Interviewer: The starting design is a nanobody against a YbaB/EbfC family nucleoid-associated protein from Microbacterium.

The target sequence is: MSGPGDSSGVPQPTRERLALREAQYAAARARGEEILAAQRAMDAARGTASSYLGEVTATVSARGLLTDLQITPRGAALGPRVLGRLVSTTIREALLDLEGNLIAAVDETGHSEASAALVAEVTGGLRGPLAALDDTDAARQQ

The starting nanobody is: QVQLVETGGGLVQPGGSLRLSCTASGFTISEYSLTWYRQAPGKQRELVAVIGPGGGRPNYTDSVRGRFTISRDNTKNMVYLQMNSLKPEDTAVYYCNVPSLNSWGQGTQVTVSS

The two are predicted to dock like this:
């Protein structure tokens, strides 16, 4: 029949309960590590884009802030209305590049519901800036 | 209320093609990024493709790049996944998703086998 549990003298049902608790703790730790890895990967993400002929290159941080904007002499010669539109378009494309990189970075670290919630929060924060840049482009096409 | 409904799945031979469609209702997709995910039996759900607002900058997981194409039609409130050169490894339930709303469809089954 069933003998005693093991050499420790612990009954079999108690050992099974301890093993379940240890598995629950291990699962909780793994979820926490996944979230932290996703946060680090997102914090490292950047977005970059260049205009068609390279006249403008924009770089945005993980939070969507413009961190670099380079304009070539060719870009500067376009005049203020054309250059302004090109800058706005290029920044918008850099934000789209950032969004894609954020989604991919979280997917590479884990696939839990917690990771999906982080993606939802971060991508939700980019909706306002992207919409605003679309409105600016329309206003400048006069 | 927000709903996403996937269609177009089915059984196809290796090397074949399928086009998945996702119909959105209860909101307008124009301001949102849209994604396709897939989940094979016994595996975690994985990202397949993402497309931003205005159709810009599609991105793909490495295993489907060059074979799959994501697109959107804002006037029909739909997003698509064109799947070419299908392999048995592409067998999964495919889900449409709006990341910023954390909204998911029920999925459509794609089976690639001889």
């Amino acid at each position: 029949m069933s003998g005693p549990g093991d050499s420790s003298g612990v009954p079999q049902p108690t050992r099974e309960r301890l093993a379940l608790r240890e598995a629950q703790y291990a699962a909780a730790r793994a979820r926490g590590e996944e979230i932290l890895a996703a946060q680090r990967a997102m914090d490292a993400a950047r977005g970059t884009a260049s205009s068609y002929l390279g006249e403008v290159t924009a770089t945005v941080s993980a939070r969507g802030l413009l961190t670099d904007l380079q304009i070539t002499p060719r870009g500067a010669a376009l005049g203020p209305r054309v250059l302004g539109r090109l800058v706005s378009t290029t920044i918008r494309e850099a934000l789209l590049d950032l969004e894609g990189n954020l989604i991919a970075a979280v997917d590479e670290t884990g696939h839990s519901e917690a990771s999906a919630a982080l993606v939802a929060e971060v991508t939700g924060g980019l909706r306002g800036p992207l919409a605003a840049l679309d409105d600016t482009d329309a206003a400048r096409q006069q | 209320q927000v709903q996403l409904v996937e269609t177009g799945g089915g059984l196809v031979q290796p090397g074949g093609s399928l086009r998945l469609s996702c119909t959105a209702s209860g909101f307008t997709i124009s301001e949102y990024s849209l994604t396709w995910y897939r989940q094979a039996p016994g595996k975690q759900r994985e990202l397949v493709a993402v497309i931003g607002p205005g159709g810009g900058r599609p991105n793909y997981t490495d295993s489907v790049r060059g074979r799959f194409t994501i697109s959107r039609d804002n006037t029909k409130n739909m997003v698509y996944l064109q799947m070419n050169s299908l392999k048995p490894e592409d067998t999964a339930v495919y889900y449409c998703n709006v990341p910023s709303l954390n909204s998911w469809g029920q999925g459509t089954q794609v089976t690639v086998s001889s």

How does it sit on the target?

Designer: It has no reliable modelled placement. All structures and binding effects here come from computation, not measurement. Residues are numbered sequentially along each chain, not by an antibody scheme.

Interviewer: Each round mutates the parent sequence, the best binder so far. Does Arg57 to Ser in CDR2, with Ser100 to Thr in CDR3, improve binding?

Designer: Neither original residue has dependable contacts. No, predicted binding is worse. The variant has no settled pose either, so the cause is unclear.

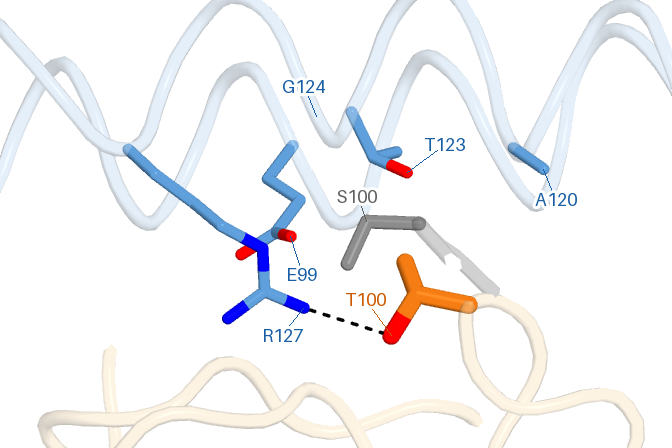
Binder Ser100 to Thr, old side chain gray and new orange, with target residues including Thr123 and Arg127 in blue. Dashes in these pictures mark polar contacts in a single prediction; the discussion ignores those that don't recur across predictions.

Interviewer: Does Arg57 to His, with Pro99 to Val in CDR3, leave binding unchanged?

Designer: Their original partners are unknown. No, computed binding goes down, with no trustworthy contacts to explain it.

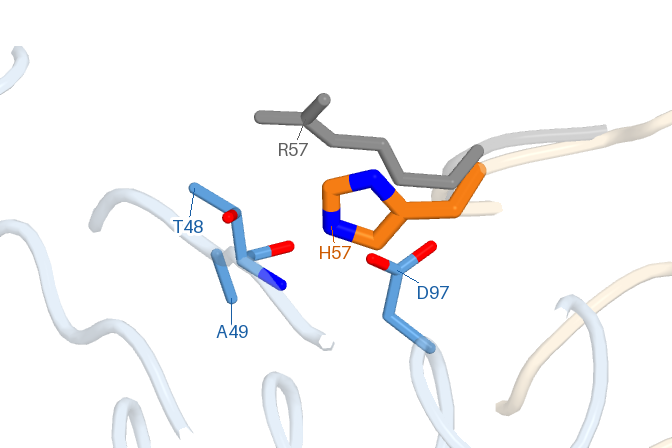
Binder Arg57 to His near target Thr48, Ala49 and Asp97, with the old binder laid onto the new pose.

Interviewer: What does Ser33 to Ala in CDR1, with Ser100 to Ala, do to affinity?

Designer: Neither serine can be placed against the target. The pair reduces predicted affinity. Both hydroxyls are lost, but without a pose their role is uncertain.

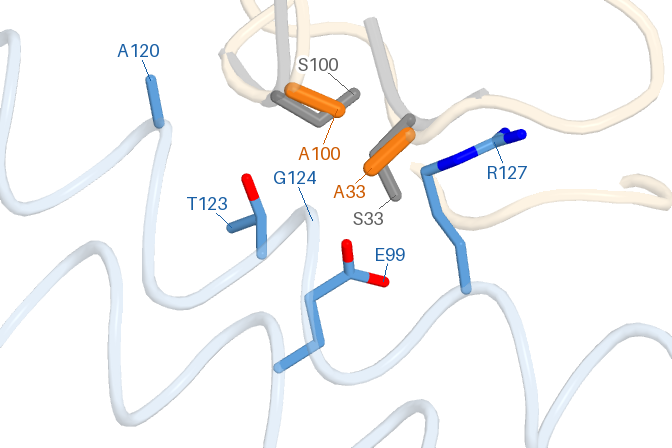
Binder Ser33 to Ala and Ser100 to Ala, with target Glu99, Thr123 and Arg127.

Interviewer: Is binding better after Tyr32 to Asp and Ser33 to His, or not?

Designer: These CDR1 neighbours have no established contacts. It's predicted to be worse, and the placement stays too uncertain to say why.

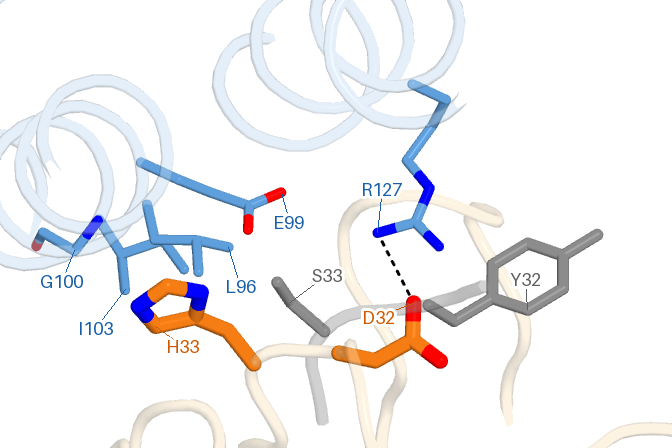
Binder Tyr32 to Asp and Ser33 to His, with target Leu96, Glu99 and Arg127.

Interviewer: Does Leu34 to Met in CDR1, with Pro53 to Ala and Pro58 to Thr in CDR2, make it bind better?

Designer: The old residues have no assignable partners. Yes, predicted binding goes up, and this becomes the parent sequence. A definite pose appears, with Ala53 resting against target Leu96, while Met34 and Thr58 make no lasting contact. Removing the prolines may let CDR2 adopt a better shape, but no mutation can be credited alone.

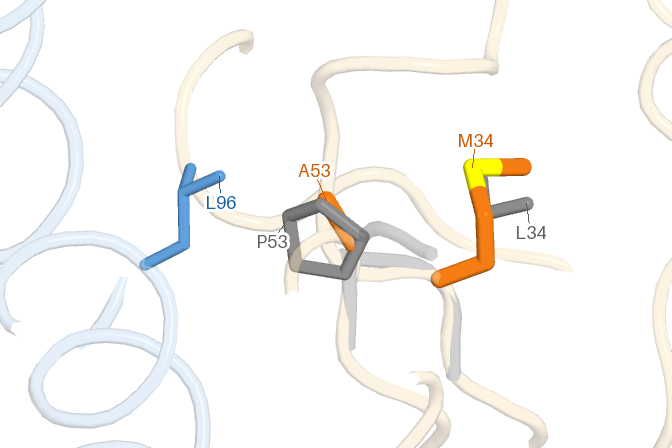
Binder Pro53 to Ala and Leu34 to Met, with target Leu96 and the old binder laid onto the new pose.

Interviewer: Is binding unchanged by Tyr32 to Gln and Arg57 to Gln?

Designer: Tyr32 lies against target Arg127, and Arg57 forms a salt bridge with target Asp97. No, modelled binding falls sharply, and the pose becomes uncertain. Glutamine offers neither an aromatic face nor a positive charge, and either loss could matter.

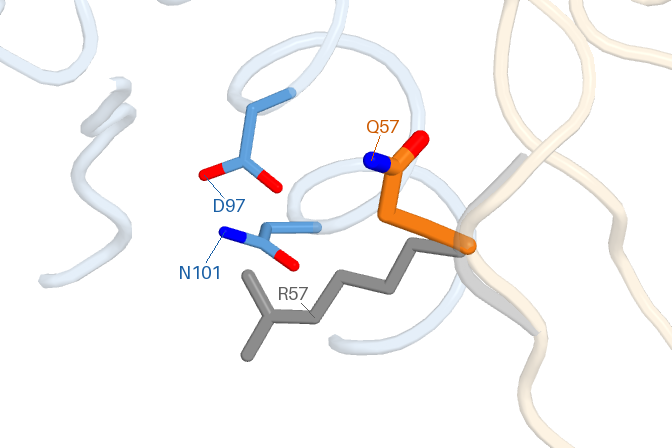
Binder Arg57 to Gln, overlaid on the earlier pose, near target Asp97 and Asn101.

Interviewer: How do Ser33 to Lys, Arg57 to Leu and Ser100 to Glu affect affinity?

Designer: Ser33 hydrogen-bonds to target Glu99, Arg57 pairs with target Asp97, and Ser100 hydrogen-bonds to target Thr123 and Arg127. Expected affinity drops greatly, leaving no clear pose. Lysine and glutamate look complementary to the nearby target charges, but may be too long for these sites, and leucine cannot keep the salt bridge.

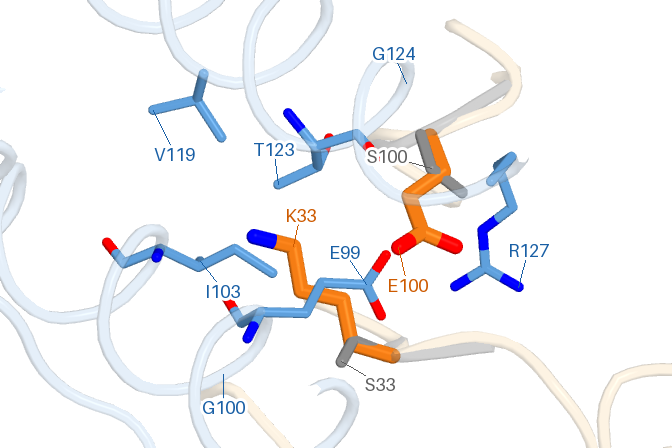
Binder Ser33 to Lys and Ser100 to Glu, overlaid on the earlier pose, with target Glu99, Thr123 and Arg127.

Interviewer: Is binding better after Gly54 to Ala, Gly55 to Leu and Arg57 to Leu?

Designer: In CDR2, Gly54 grazes target Leu96, Gly55 has no regular partner, and Arg57 bridges to target Asp97. It's predicted to be far worse, with no firm placement. The lost charge is a plausible cause, though replacing the glycines could also strain the loop.

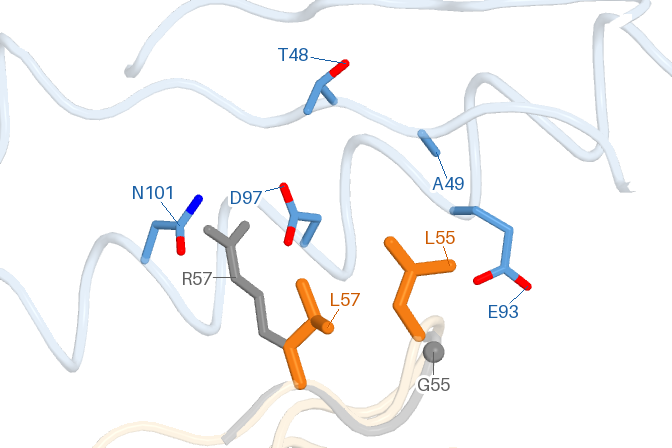
Binder Gly55 to Leu and Arg57 to Leu, overlaid on the earlier pose, with target Glu93, Asp97 and Asn101.

Interviewer: Do Met34 to Leu and Ala53 to Gly improve binding?

Designer: Met34 has no persistent contact, while Ala53 leans on target Leu96. Yes, computed binding goes up, and both mutations carry forward. Leu34 also lacks a steady partner, and Gly53 only brushes target Leu96, so contacts don't explain the gain. Loop flexibility or internal packing might.

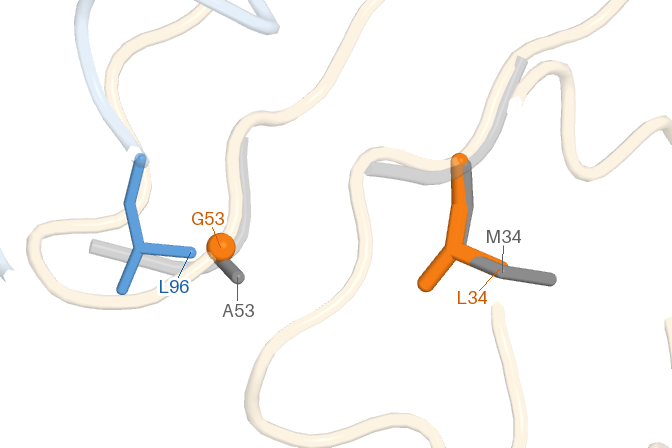
Binder Ala53 to Gly and Met34 to Leu, with target Leu96.

Interviewer: Do Val50 to Ile and Gly53 to Asn leave binding as it is?

Designer: Val50, in CDR2, sits against target Ile103, and Gly53 skims target Leu96. No, predicted binding drops steeply, and the pose is unresolved. Both mutations add bulk, perhaps where the target helix leaves little room.

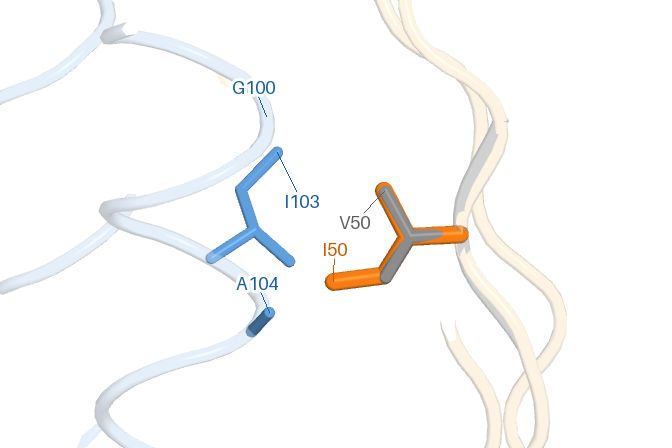
Binder Val50 to Ile, overlaid on the earlier pose, near target Gly100, Ile103 and Ala104.

Interviewer: What happens to affinity with Ser33 to Thr, Gly53 to Pro and Ser100 to Glu?

Designer: The serines hydrogen-bond to target Glu99, Thr123 and Arg127, and Gly53 lightly touches target Leu96. Modelled affinity is much reduced, and the new contacts are unreliable. Proline may restrict CDR2, while the larger side chains may disrupt the bonds the serines make.

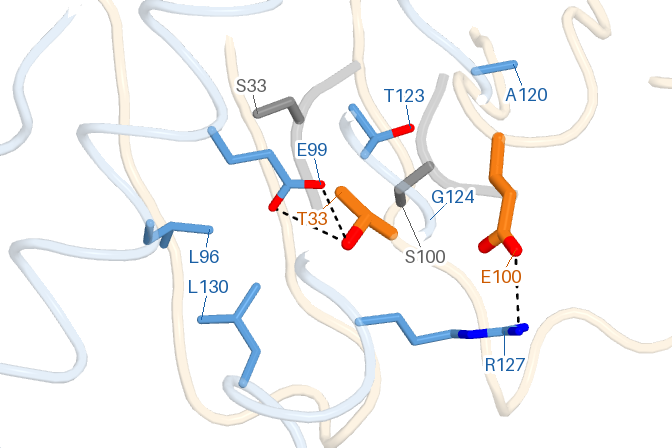
Binder Ser33 to Thr and Ser100 to Glu, with target Glu99, Thr123 and Arg127.

Interviewer: Is binding better with Glu31 to Asp, Ser33 to Phe and Gly53 to Ala, or not?

Designer: Glu31, in CDR1, forms a salt bridge with target Arg92 and a backbone hydrogen bond to target Arg127, though it lies near the like-charged target Asp134. Ser33 bonds to target Glu99, and Gly53 grazes target Leu96. Predicted binding is far worse, without a dependable pose. Phenylalanine may crowd the interface, and the shorter aspartate may not reach its partner.

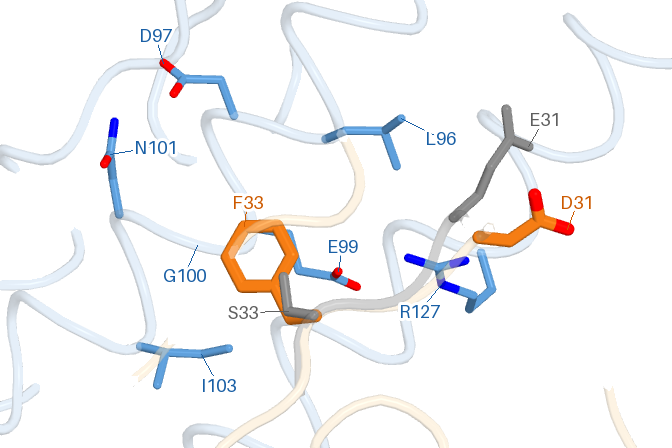
Binder Glu31 to Asp and Ser33 to Phe, overlaid on the earlier pose, with target Leu96, Glu99 and Arg127.

Interviewer: Do Gly54 to Phe and Arg57 to Lys make it bind better?

Designer: Gly54 only just reaches target Glu93 and Leu96, and Arg57 pairs with target Asp97. Yes, predicted binding goes up, and both mutations join the parent sequence. Phe54 packs against target Glu93 and Leu96, while Lys57 keeps the salt bridge and adds a hydrogen bond to target Asn101. Covering more surface while retaining the charge probably helps, though the contributions can't be separated.

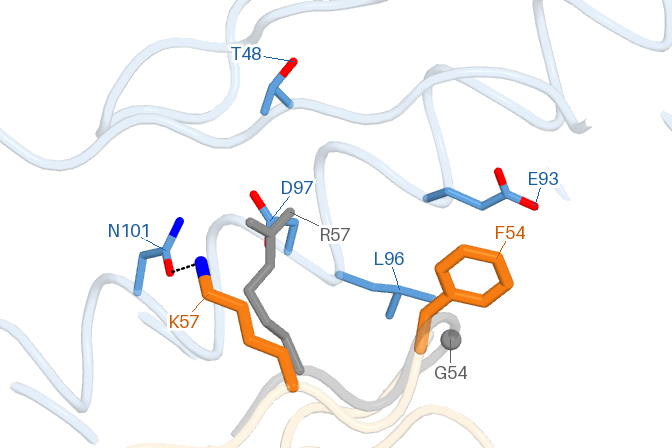
Binder Gly54 to Phe and Arg57 to Lys, with target Glu93, Leu96, Asp97 and Asn101.

Interviewer: Does binding stay the same with Tyr32 to Glu and Gly53 to Tyr?

Designer: Tyr32 rests on target Arg127, and Gly53 brushes target Leu96. No, computed binding goes far down, with no clear placement. An opposite charge may not substitute for the ring's packing against arginine, or tyrosine may be too large at 53.

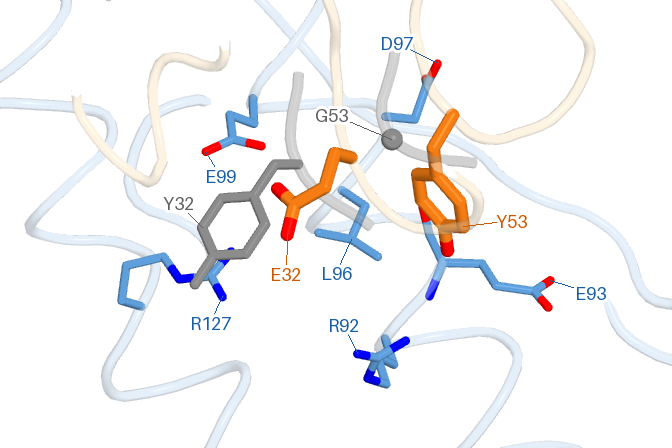
Binder Tyr32 to Glu and Gly53 to Tyr, with target Leu96, Glu99 and Arg127.

Interviewer: What do Tyr32 to Gly, Asn59 to Asp and Pro99 to Lys do to affinity?

Designer: Tyr32 meets target Arg127, Asn59 in CDR2 meets target Ala104, and Pro99 meets target Ile103. The mutations greatly reduce predicted affinity and leave the pose in doubt. Likely costs are the missing ring and new charges beside nonpolar target residues.

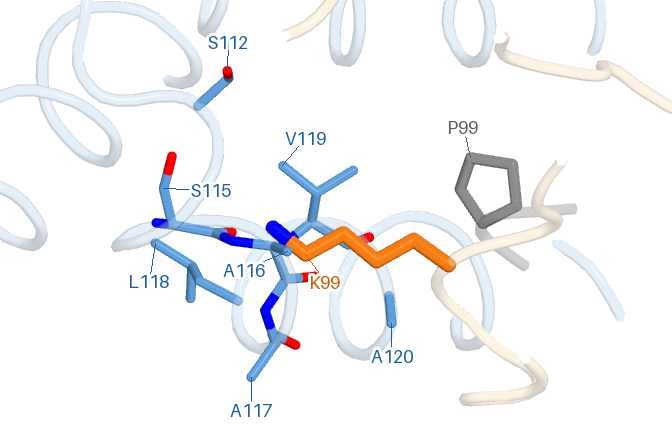
Binder Pro99 to Lys, overlaid on the earlier pose, near target Ala116, Val119 and Ala120.

Interviewer: Is binding better after Tyr32 to Trp and Ser33 to Thr?

Designer: Tyr32 contacts target Arg127, and Ser33 bonds to target Glu99. Modelled binding is far worse, with no settled pose. Aromatic character and a hydroxyl are both retained, which suggests that size or shape matters at one or both positions.

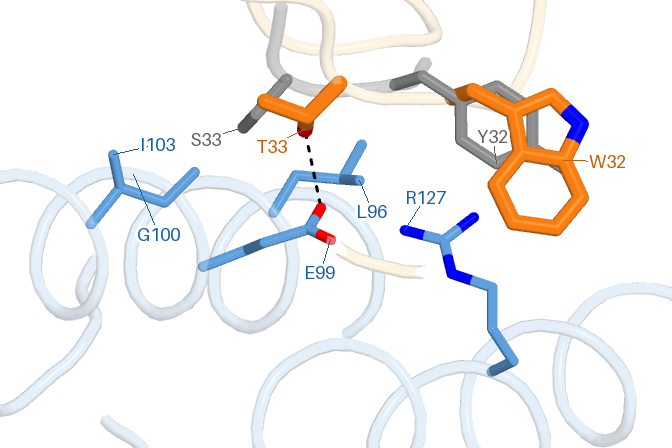
Binder Tyr32 to Trp and Ser33 to Thr, with target Glu99, Ile103 and Arg127.

Interviewer: Do Ser33 to Val, Lys57 to Tyr and Ser100 to Asn improve binding?

Designer: Ser33 engages target Glu99, Lys57 holds target Asp97 and Asn101, and Ser100 bonds to target Thr123 and Arg127. No, it is expected to bind far worse, and no new contacts can be trusted. Losing the serine hydroxyls or the positive charge could each contribute.

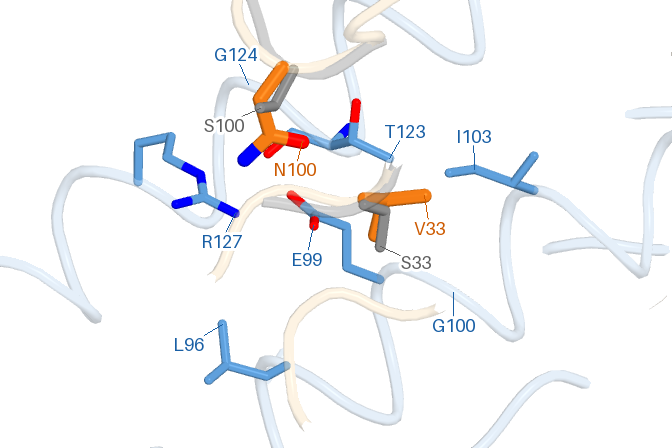
Binder Ser33 to Val and Ser100 to Asn, overlaid on the earlier pose, with target Glu99, Thr123 and Arg127.

Interviewer: Which design comes out best?

Designer: The one that differs from the start by Pro53 to Gly, Gly54 to Phe, Arg57 to Lys and Pro58 to Thr. It is predicted to bind far better, through a confidently modelled interface.

Its sequence is: QVQLVETGGGLVQPGGSLRLSCTASGFTISEYSLTWYRQAPGKQRELVAVIGGFGGKTNYTDSVRGRFTISRDNTKNMVYLQMNSLKPEDTAVYYCNVPSLNSWGQGTQVTVSS

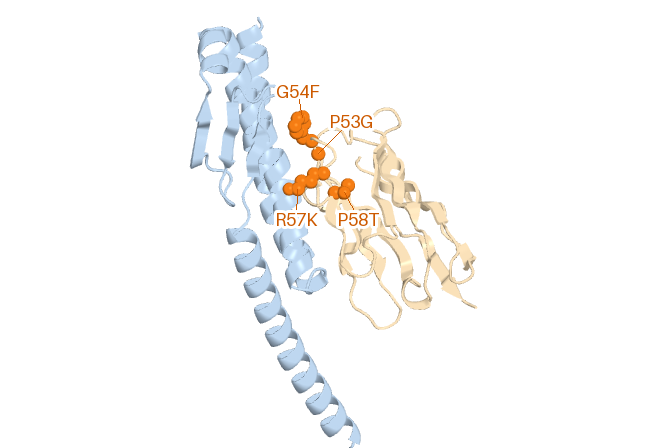
The whole final complex, target pale blue and binder pale orange, with side chains that differ from the start as orange spheres.

Interviewer: What does this target want from a binder?

Designer: The predictions favor a close fit along its helices. In CDR2, that means glycine at 53, phenylalanine at 54 over target Glu93 and Leu96, and a positive residue at 57 facing target Asp97. They also favor small hydroxyl side chains, Ser33 for target Glu99 and Ser100 for target Thr123 and Arg127, with Tyr32 against that arginine and Glu31 paired with target Arg92.

Binder Thr35, Val50 and Pro99 gather around target Ile103, while Asn59 and Asn102 cover target Ala104 and Ala120. Framework residues Tyr37, Gln44, Arg45 and Leu47, never mutated here, extend the interface across target Asp107, Ser112 and Glu113.

Because the mutations always come in groups, each preference is an inference. With that limit, the predictions argue against enlarging Ser33, Gly53 or Ser100, replacing Tyr32, removing the charge at 57, or putting charges beside target Ile103 and Ala104.